Mutation walkthrough: a 75-residue minibinder against an actinobacterial L-threonylcarbamoyladenylate synthase

Target, L-threonylcarbamoyladenylate synthase from Actinomycetota (possibly one domain of it): MNKFLDLDSDFEEAVSAATKTLNDGKLVLLPTDTVYGIAAIPTNKNAVDEIFHRKKRISDQACAVLVSEISHVFDLVVPSVELELLSQNFWPGPMTVVVERAQHLSYFLGGDENSIGVRCPDHAFIRSLTAETGPLAVTSANLSGLSTPEDAKEAASELGENLLVVDGGLCKGKPSTVLSLLGESAEILREGAIRVEDLIAAGLQLEEG
Starting minibinder: MIYIDASDLASNSREFVRFAVALRNRVGELPPGTRAIVRISEGGFMEFVKLPESGRVRHRRRPDPELDEALARLR

Here is the predicted structure of the unmutated complex.
């Protein structure tokens, strides 16, 4: 049986219940500024493994890490001028940046152990929740290979039982723009709400074909 | 023209990043066409240019073989 909380009815109860659930090593299905996500504490291997199990997702497709403040990203990553400039222009907001992980970061995210996708989203619930829990491992709330349902009940029905589900209404936001800073120049992995023209205007050196 | 050798700092250190961002912001306060070049510890250099048309600062990482050409443009 899944437990549903309506974000509009009691925002603070939703934050409190989600915090407790996550800290107990369990999963939360939650709204984001793009699609519904499924979240776990990234230092809890069993919880993250359960995300991959429920989604039928292979481990080489890493979860992203969502944070409440731009400054919290800097504890997770190797510093770079490009990331600092991107953060000043586009965060909080719909940008995910794949960068080199900080040394000794013991997060279980799947994928390449040397990289991390990070985002400081412009979403009140996510920001409040991550302020309480710290950074969260989050990925889309859908079976691997399928689209993410826009409403919480449908998303939860696809991912099985014993979830806390935070219902924030329909998630119809544009997907995030995804950049990689792993190479010598920035590479756009997915153009979303932030357009290539906006990235160039901010002064970034993009990878040329 | 601004030329700085910062190759004694790791380019992935917070100290270098703060310096480079501060330099980029300083270039933005200077006349259009202003360039700054910063040597980095891993080889190569960062180039900041205040673009005449937009007034924004473009930054690029460039390899060492391009350094002499970049410096010549800064005469």
């Amino acid at each position: 049986m899944n437990k549903f909380l309506d974000l509009d009815s009691d925002f603070e109860e939703a934050v409190s219940a989600a915090t407790k659930t996550l800290n107990d090593g369990k999963l939360v299905l939650l709204p984001t500024d793009t699609v519904y996500g499924i979240a776990a504490i990234p230092t809890n291997k069993n919880a993250v493994d359960e995300i991959f199990h429920r989604k039928k997702r292979i481990s080489d497709q890493a979860c992203a890490v969502l944070v409440s403040e731009i400054s919290h990203v800097f504890d997770l990553v190797v510093p770079s001028v490009e990331l600092e400039l991107l953060s000043q222009n586009f965060w909080p907001g719909p940008m995910t940046v794949v960068v080199e992980r900080a040394q000794h970061l013991s997060y279980f995210l799947g994928g390449d152990e040397n990289s991390i996708g990070v985002r400081c989203p412009d979403h009140a619930f996510i920001r409040s929740l991550t302020a309480e829990t710290g950074p969260l491992a989050v990925t889309s709330a859908n079976l691997s290979g399928l689209s993410t349902p826009e409403d919480a009940k449908e998303a939860a029905s696809e991912l099985g039982e014993n979830l806390l589900v935070v219902d924030g209404g329909l998630c119809k936001g544009k997907p995030s723009t995804v950049l990689s800073l792993l190479g010598e120049s920035a590479e756009i992995l997915r153009e979303g709400a932030i357009r290539v023209e906006d990235l160039i205007a901010a002064g970034l050196q993009l990878e040329e074909g | 023209m601004i030329y700085i050798d910062a190759s004694d700092l790791a380019s992935n250190s917070r100290e270098f990043v703060r310096f480079a961002v501060a330099l980029r912001n300083r270039v933005g306060e200077l006349p259009p066409g202003t360039r700054a070049i910063v040597r980095i510890s891993e080889g190569g250099f960062m180039e900041f240019v205040k673009l005449p048309e937009s007034g924004r600062v473009r930054h690029r990482r460039r390899p060492d073989p391009e350094l002499d050409e970049a410096l010549a443009r800064l005469r």

The target enzyme takes part in making a modified base found in tRNA. The site combines two stretches: F74 to Q88, including a loop at V78-S80 and a helix carrying V81, E82, E84, L85 and Q88, and E197 to E208, where a helix ends at A202 and runs into a loop. In the starting model, the binder's first helix lay along the first stretch through R14, F16, V17, V21 and R24, while its fourth strand reached the second through R56 and R60, with H59 against E82 and L85. Structures and binding changes alike came from a structure prediction model, not from experiments, so whether any of these designs really binds is unknown.

The first variant joined R24W on helix 1 to R61E on strand 4. It was predicted to bind more weakly than the baseline, the starting design. R24 had rested against the target's L85, and R61 had sat only loosely near Q205. The model no longer placed the variant reliably, so its new contacts can't be read, and the two mutations can't be separated.

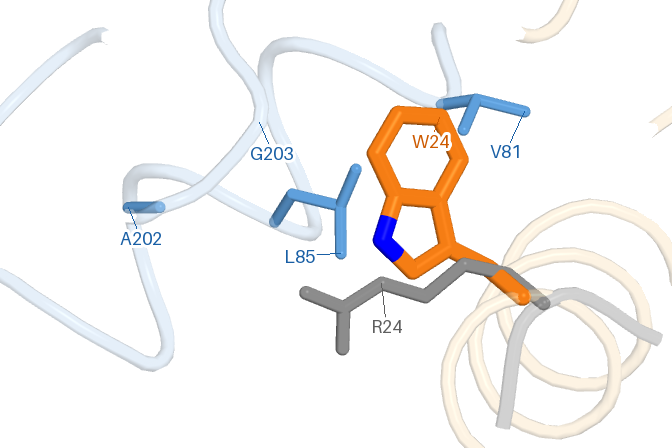
Close-up of R24W, with the old side chain in gray, the new one in orange and the target's V81, L85, A202 and G203 in blue. Throughout, dashed lines are the polar contacts of just the one model drawn; the text follows the consensus of the predictions, so the two can differ.

The next variant paired S13G, in the loop before helix 1, with R24A. It was predicted to weaken binding. S13 had made little contact with P79, whereas R24 had covered L85. Alanine is too short to replace much of that cover, which may have contributed, but the docked position was again unreliable and the blame stays shared.

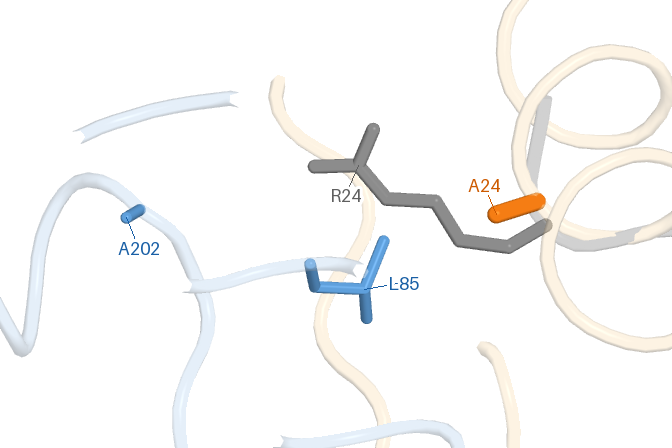
R24A laid onto the earlier design's pose, with the target's L85 and A202.

N25H, also on helix 1, was tested alone. Predicted affinity rose, and H25 joined the baseline. Neither N25 nor H25 held a lasting contact with the target, so the gain isn't explained at the mutated position. The visible change was on strand 4, where the binder's H59 now touched V81 and hydrogen-bonded to Q205 through both its backbone and its side chain.

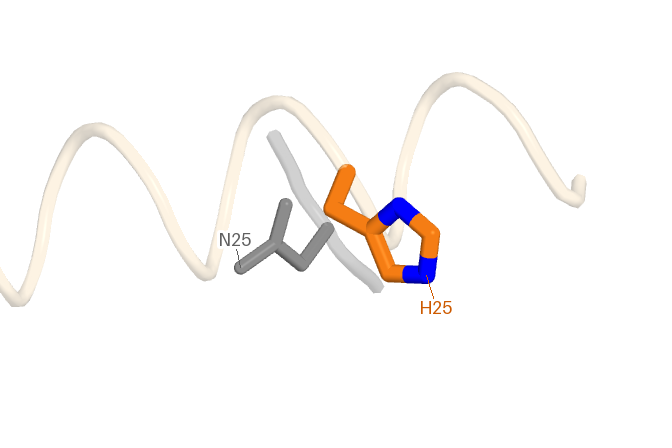
Close-up of N25H, where no target residue is close enough to be drawn.

R24F put a phenylalanine on helix 1. It was predicted to strengthen binding, so F24 was carried forward with H25. The new ring kept the contact with L85 and added G203. An uncharged aromatic probably suits this largely nonpolar spot better than arginine does. H25 also gained a hydrogen bond to Q88 and R56 lay against A201, although H59 lost its side-chain bond to Q205.

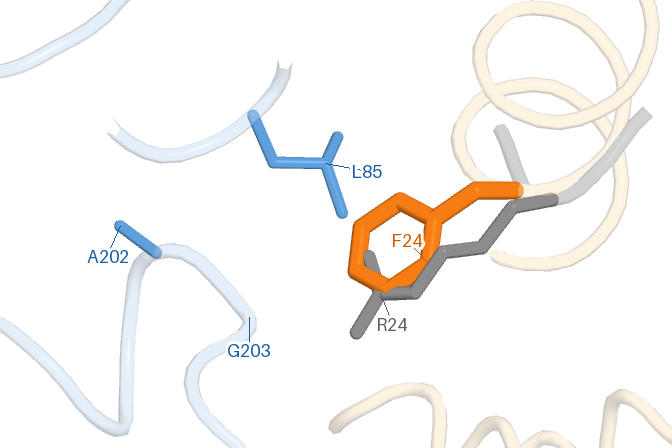
Close-up of R24F, with the target's L85, A202 and G203.

R14E changed the charge near the start of helix 1. It was predicted to diminish binding, and the baseline kept R14. Arginine had spanned F74 and P79, but glutamate touched only P79. Its shorter side chain probably covers less of this surface.

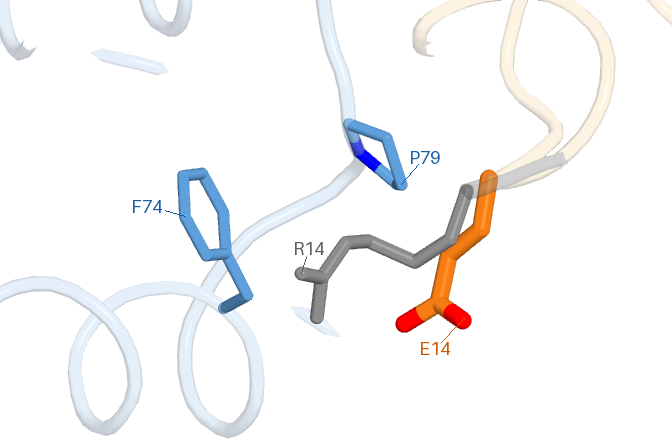
Close-up of R14E, with the target's F74 and P79.

V21K sat in the middle of helix 1. The result was a large predicted loss, so V21 stayed. The valine had nestled against V81, E84 and L85. Lysine might have been expected to pair with E84, but the model found no dependable placement. A likely reason is that a long, charged chain is a poor swap for a compact nonpolar one beside V81 and L85.

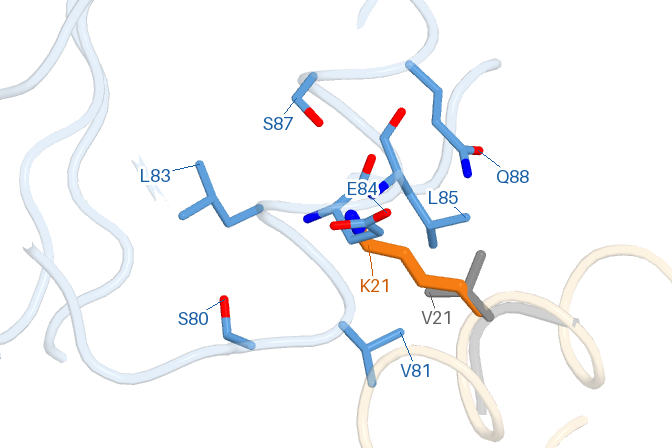
V21K laid onto the earlier design's pose, with the target's S80, V81, L83, E84, L85, S87 and Q88.

A20N changed the neighboring helix position. It was predicted to weaken binding greatly, and A20 was retained. That alanine had only grazed V81, yet the variant could not be docked with confidence. Asparagine is bulkier and more polar, which may not suit a tight spot near a valine.

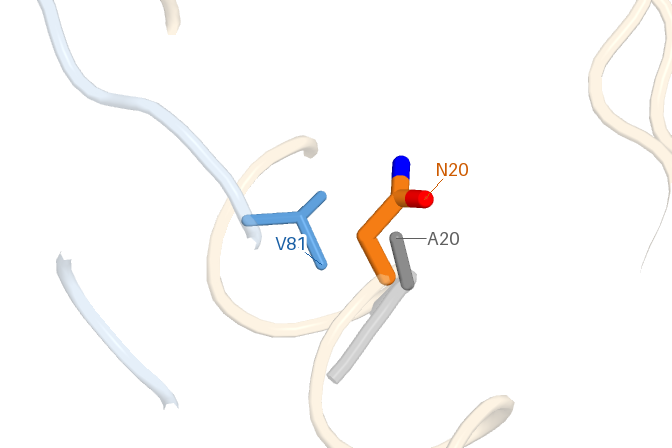
A20N laid onto the earlier design's pose, with the target's V81.

V21M+F24I exchanged two nonpolar helix residues for two others. The pair was predicted to bind more weakly than the baseline. M21 kept contact with E84 but not V81 or L85, and I24 gave up L85 and G203 for a marginal approach to V81. The H25 bond to Q88 and the H59 contact with Q205 also vanished. Isoleucine lacks phenylalanine's flat ring, a possible factor, but the test doesn't show which mutation did the harm.

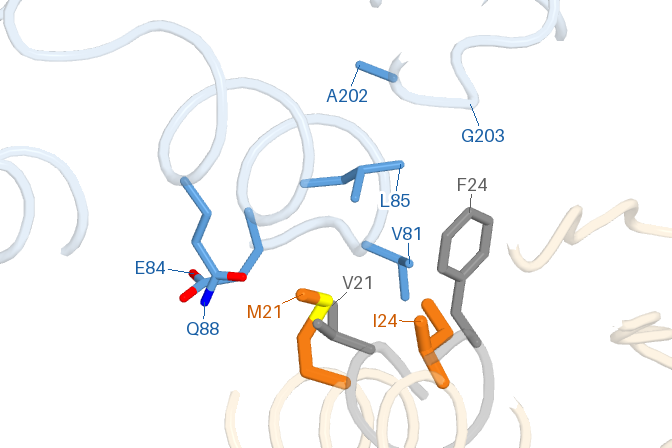
Close-up of V21M+F24I, with the target's V81, E84, L85, Q88, A202 and G203.

H25N+R26A returned position 25 to asparagine and trimmed its neighbor. Predicted affinity fell. N25 was left near Q88 without the hydrogen bond that H25 had made, while position 26 had no lasting target contact before or after. The lost bond is the visible suspect, though R26A can't be cleared.

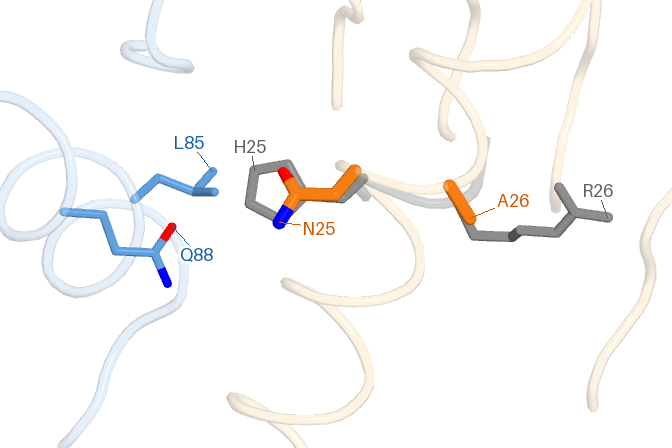
Close-up of H25N+R26A, with the target's L85 and Q88.

R56Y+H59Y placed two tyrosines on strand 4. Together they were predicted to boost binding, and both entered the baseline. Y56 touched I200 as well as A201. Y59 covered V81, L85 and Q205, its side chain bonded to the backbone of E82, and its own backbone bonded to Q205. Tyrosine offers both a ring and a polar hydroxyl, which probably suits this mixed surface. A20, F24 and H25 also gained contacts, with V81, A202 and L85 respectively. The credit belongs to the pair.

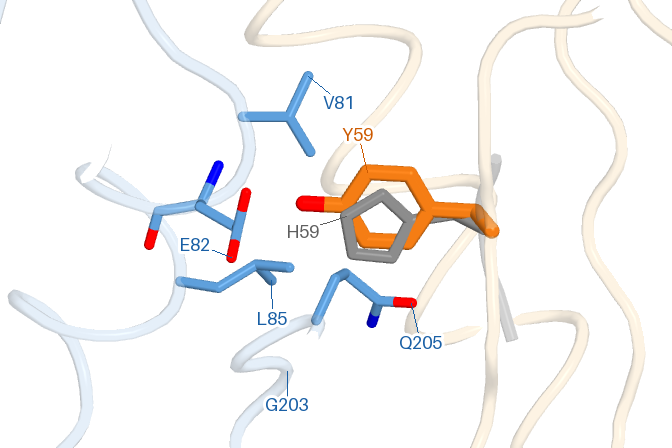
Close-up of H59Y, with the target's V81, E82, L85, G203 and Q205.

A20P tested proline within helix 1. It was predicted to bind far more weakly, so alanine stayed. A20 had been resting on V81, and the variant had no trustworthy docked position. Proline tends to disrupt a helix, which is the likely problem here.

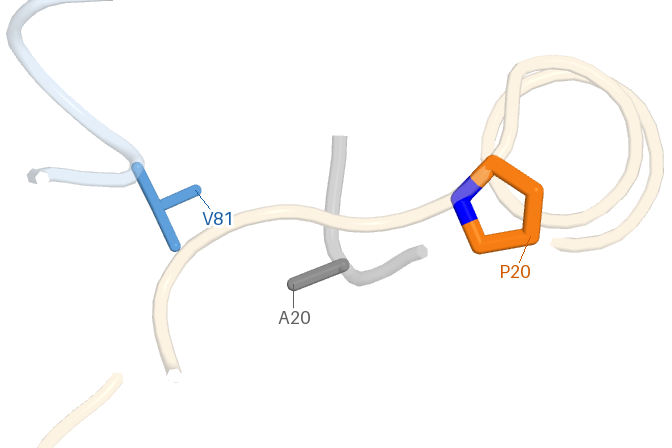
A20P laid onto the earlier design's pose, with the target's V81.

F24Y added just a hydroxyl to the ring. It was predicted to diminish binding, and F24 remained. Y24 held on to L85 and bonded to the backbone of A202, but lost its packing against A202 and G203. Elsewhere, contacts were both gained and lost, including the V57 backbone bond to Q205. The added polarity may not repay the lost nonpolar contact.

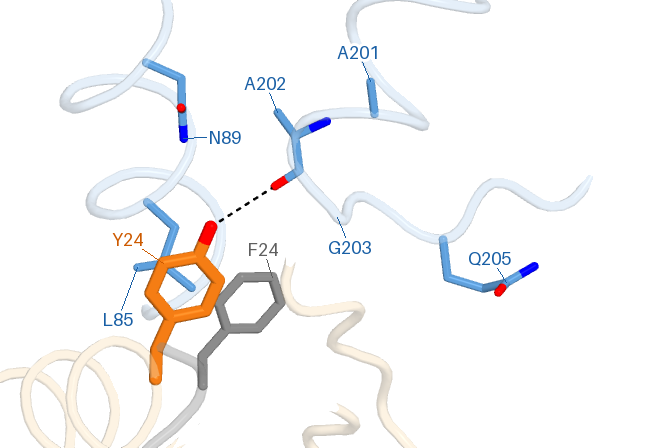
Close-up of F24Y, with the target's L85, N89, A201, A202, G203 and Q205.

Y56W enlarged the aromatic on strand 4. This brought a large predicted loss, leaving Y56 in place. W56 still met I200 and A201, so its own contacts don't explain the drop. Farther away, A20 lost V81, F24 lost A202 and R58 lost its bond to the backbone of L206, even as Y59 gained contact with E82. Tryptophan's extra bulk may have shifted the fit.

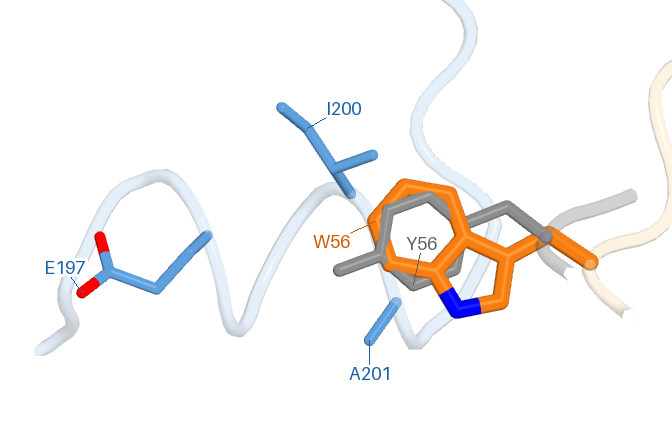
Close-up of Y56W, with the target's E197, I200 and A201.

N12Q+Y59K joined a loop mutation to one on strand 4. The variant was predicted to bind much more weakly. N12 had only loose contact with V78 and P79, while Y59 had its broad set of contacts. Lysine has no ring to cover V81 and L85, a plausible cause, but no reliable pose emerged and N12Q may have contributed.

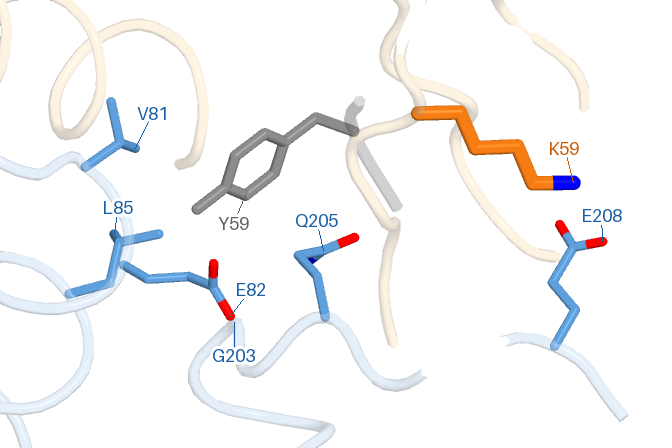
Y59K laid onto the earlier design's pose, with the target's V81, E82, L85, G203, Q205 and E208.

Y59W kept an aromatic at that position. It, too, was predicted to weaken binding by a wide margin, and Y59 stayed. W59 still touched V81 and Q205, but lost L85 and exchanged the bond to the backbone of E82 for one to the backbone of G203. F24, H25 and V57 each lost a contact as well. The larger, differently shaped ring probably fits less well.

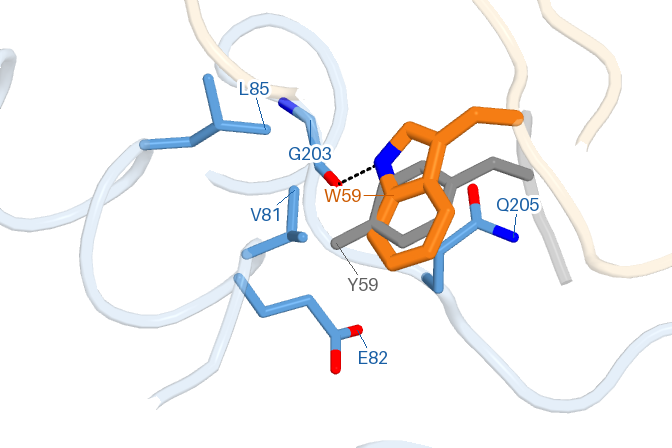
Close-up of Y59W, with the target's V81, E82, L85, G203 and Q205.

The best design overall was therefore the start plus R24F, N25H, R56Y and H59Y, and it was predicted to bind far more tightly than the start: MIYIDASDLASNSREFVRFAVALFHRVGELPPGTRAIVRISEGGFMEFVKLPESGYVRYRRRPDPELDEALARLR

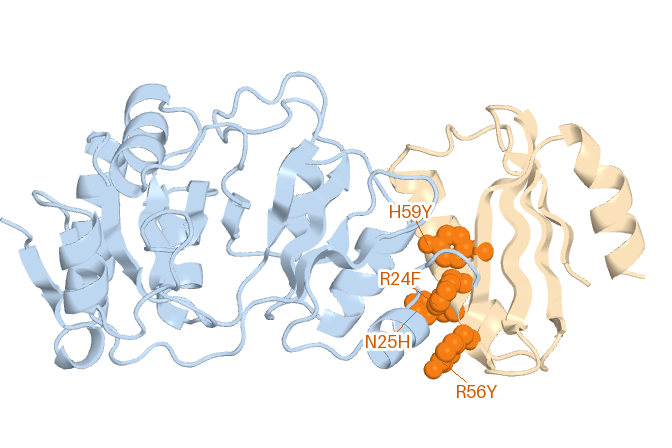
The whole final complex, with the target in pale blue, the binder in pale orange and the side chains that differ from the start as orange spheres.

What does this target want from a binder? The predictions favor a helix with a close-fitting nonpolar face against V81 and L85. Position 20 should stay small and helix-friendly, since asparagine and proline both did badly. Position 21 favors valine over lysine; methionine was tested only alongside another mutation. Position 24 favors phenylalanine over arginine or tyrosine, while tryptophan, alanine and isoleucine were never tried there alone. Histidine is favored at 25, though its bond to Q88 is only a partial explanation. Arginine at 14 is preferred to glutamate beside F74 and P79.

On the strand, tyrosines at 56 and 59 are favored as a pair, facing I200 and A201, and V81, E82, L85 and Q205. Tryptophan looks costly at either position. In the final model, R58 and R60 also form salt bridges with the target's E208, so keeping those positive charges seems sensible, although neither was tested. Above all, the predictions advise against putting charge or extra bulk where the helix meets V81, and against assuming that a larger aromatic is a better one.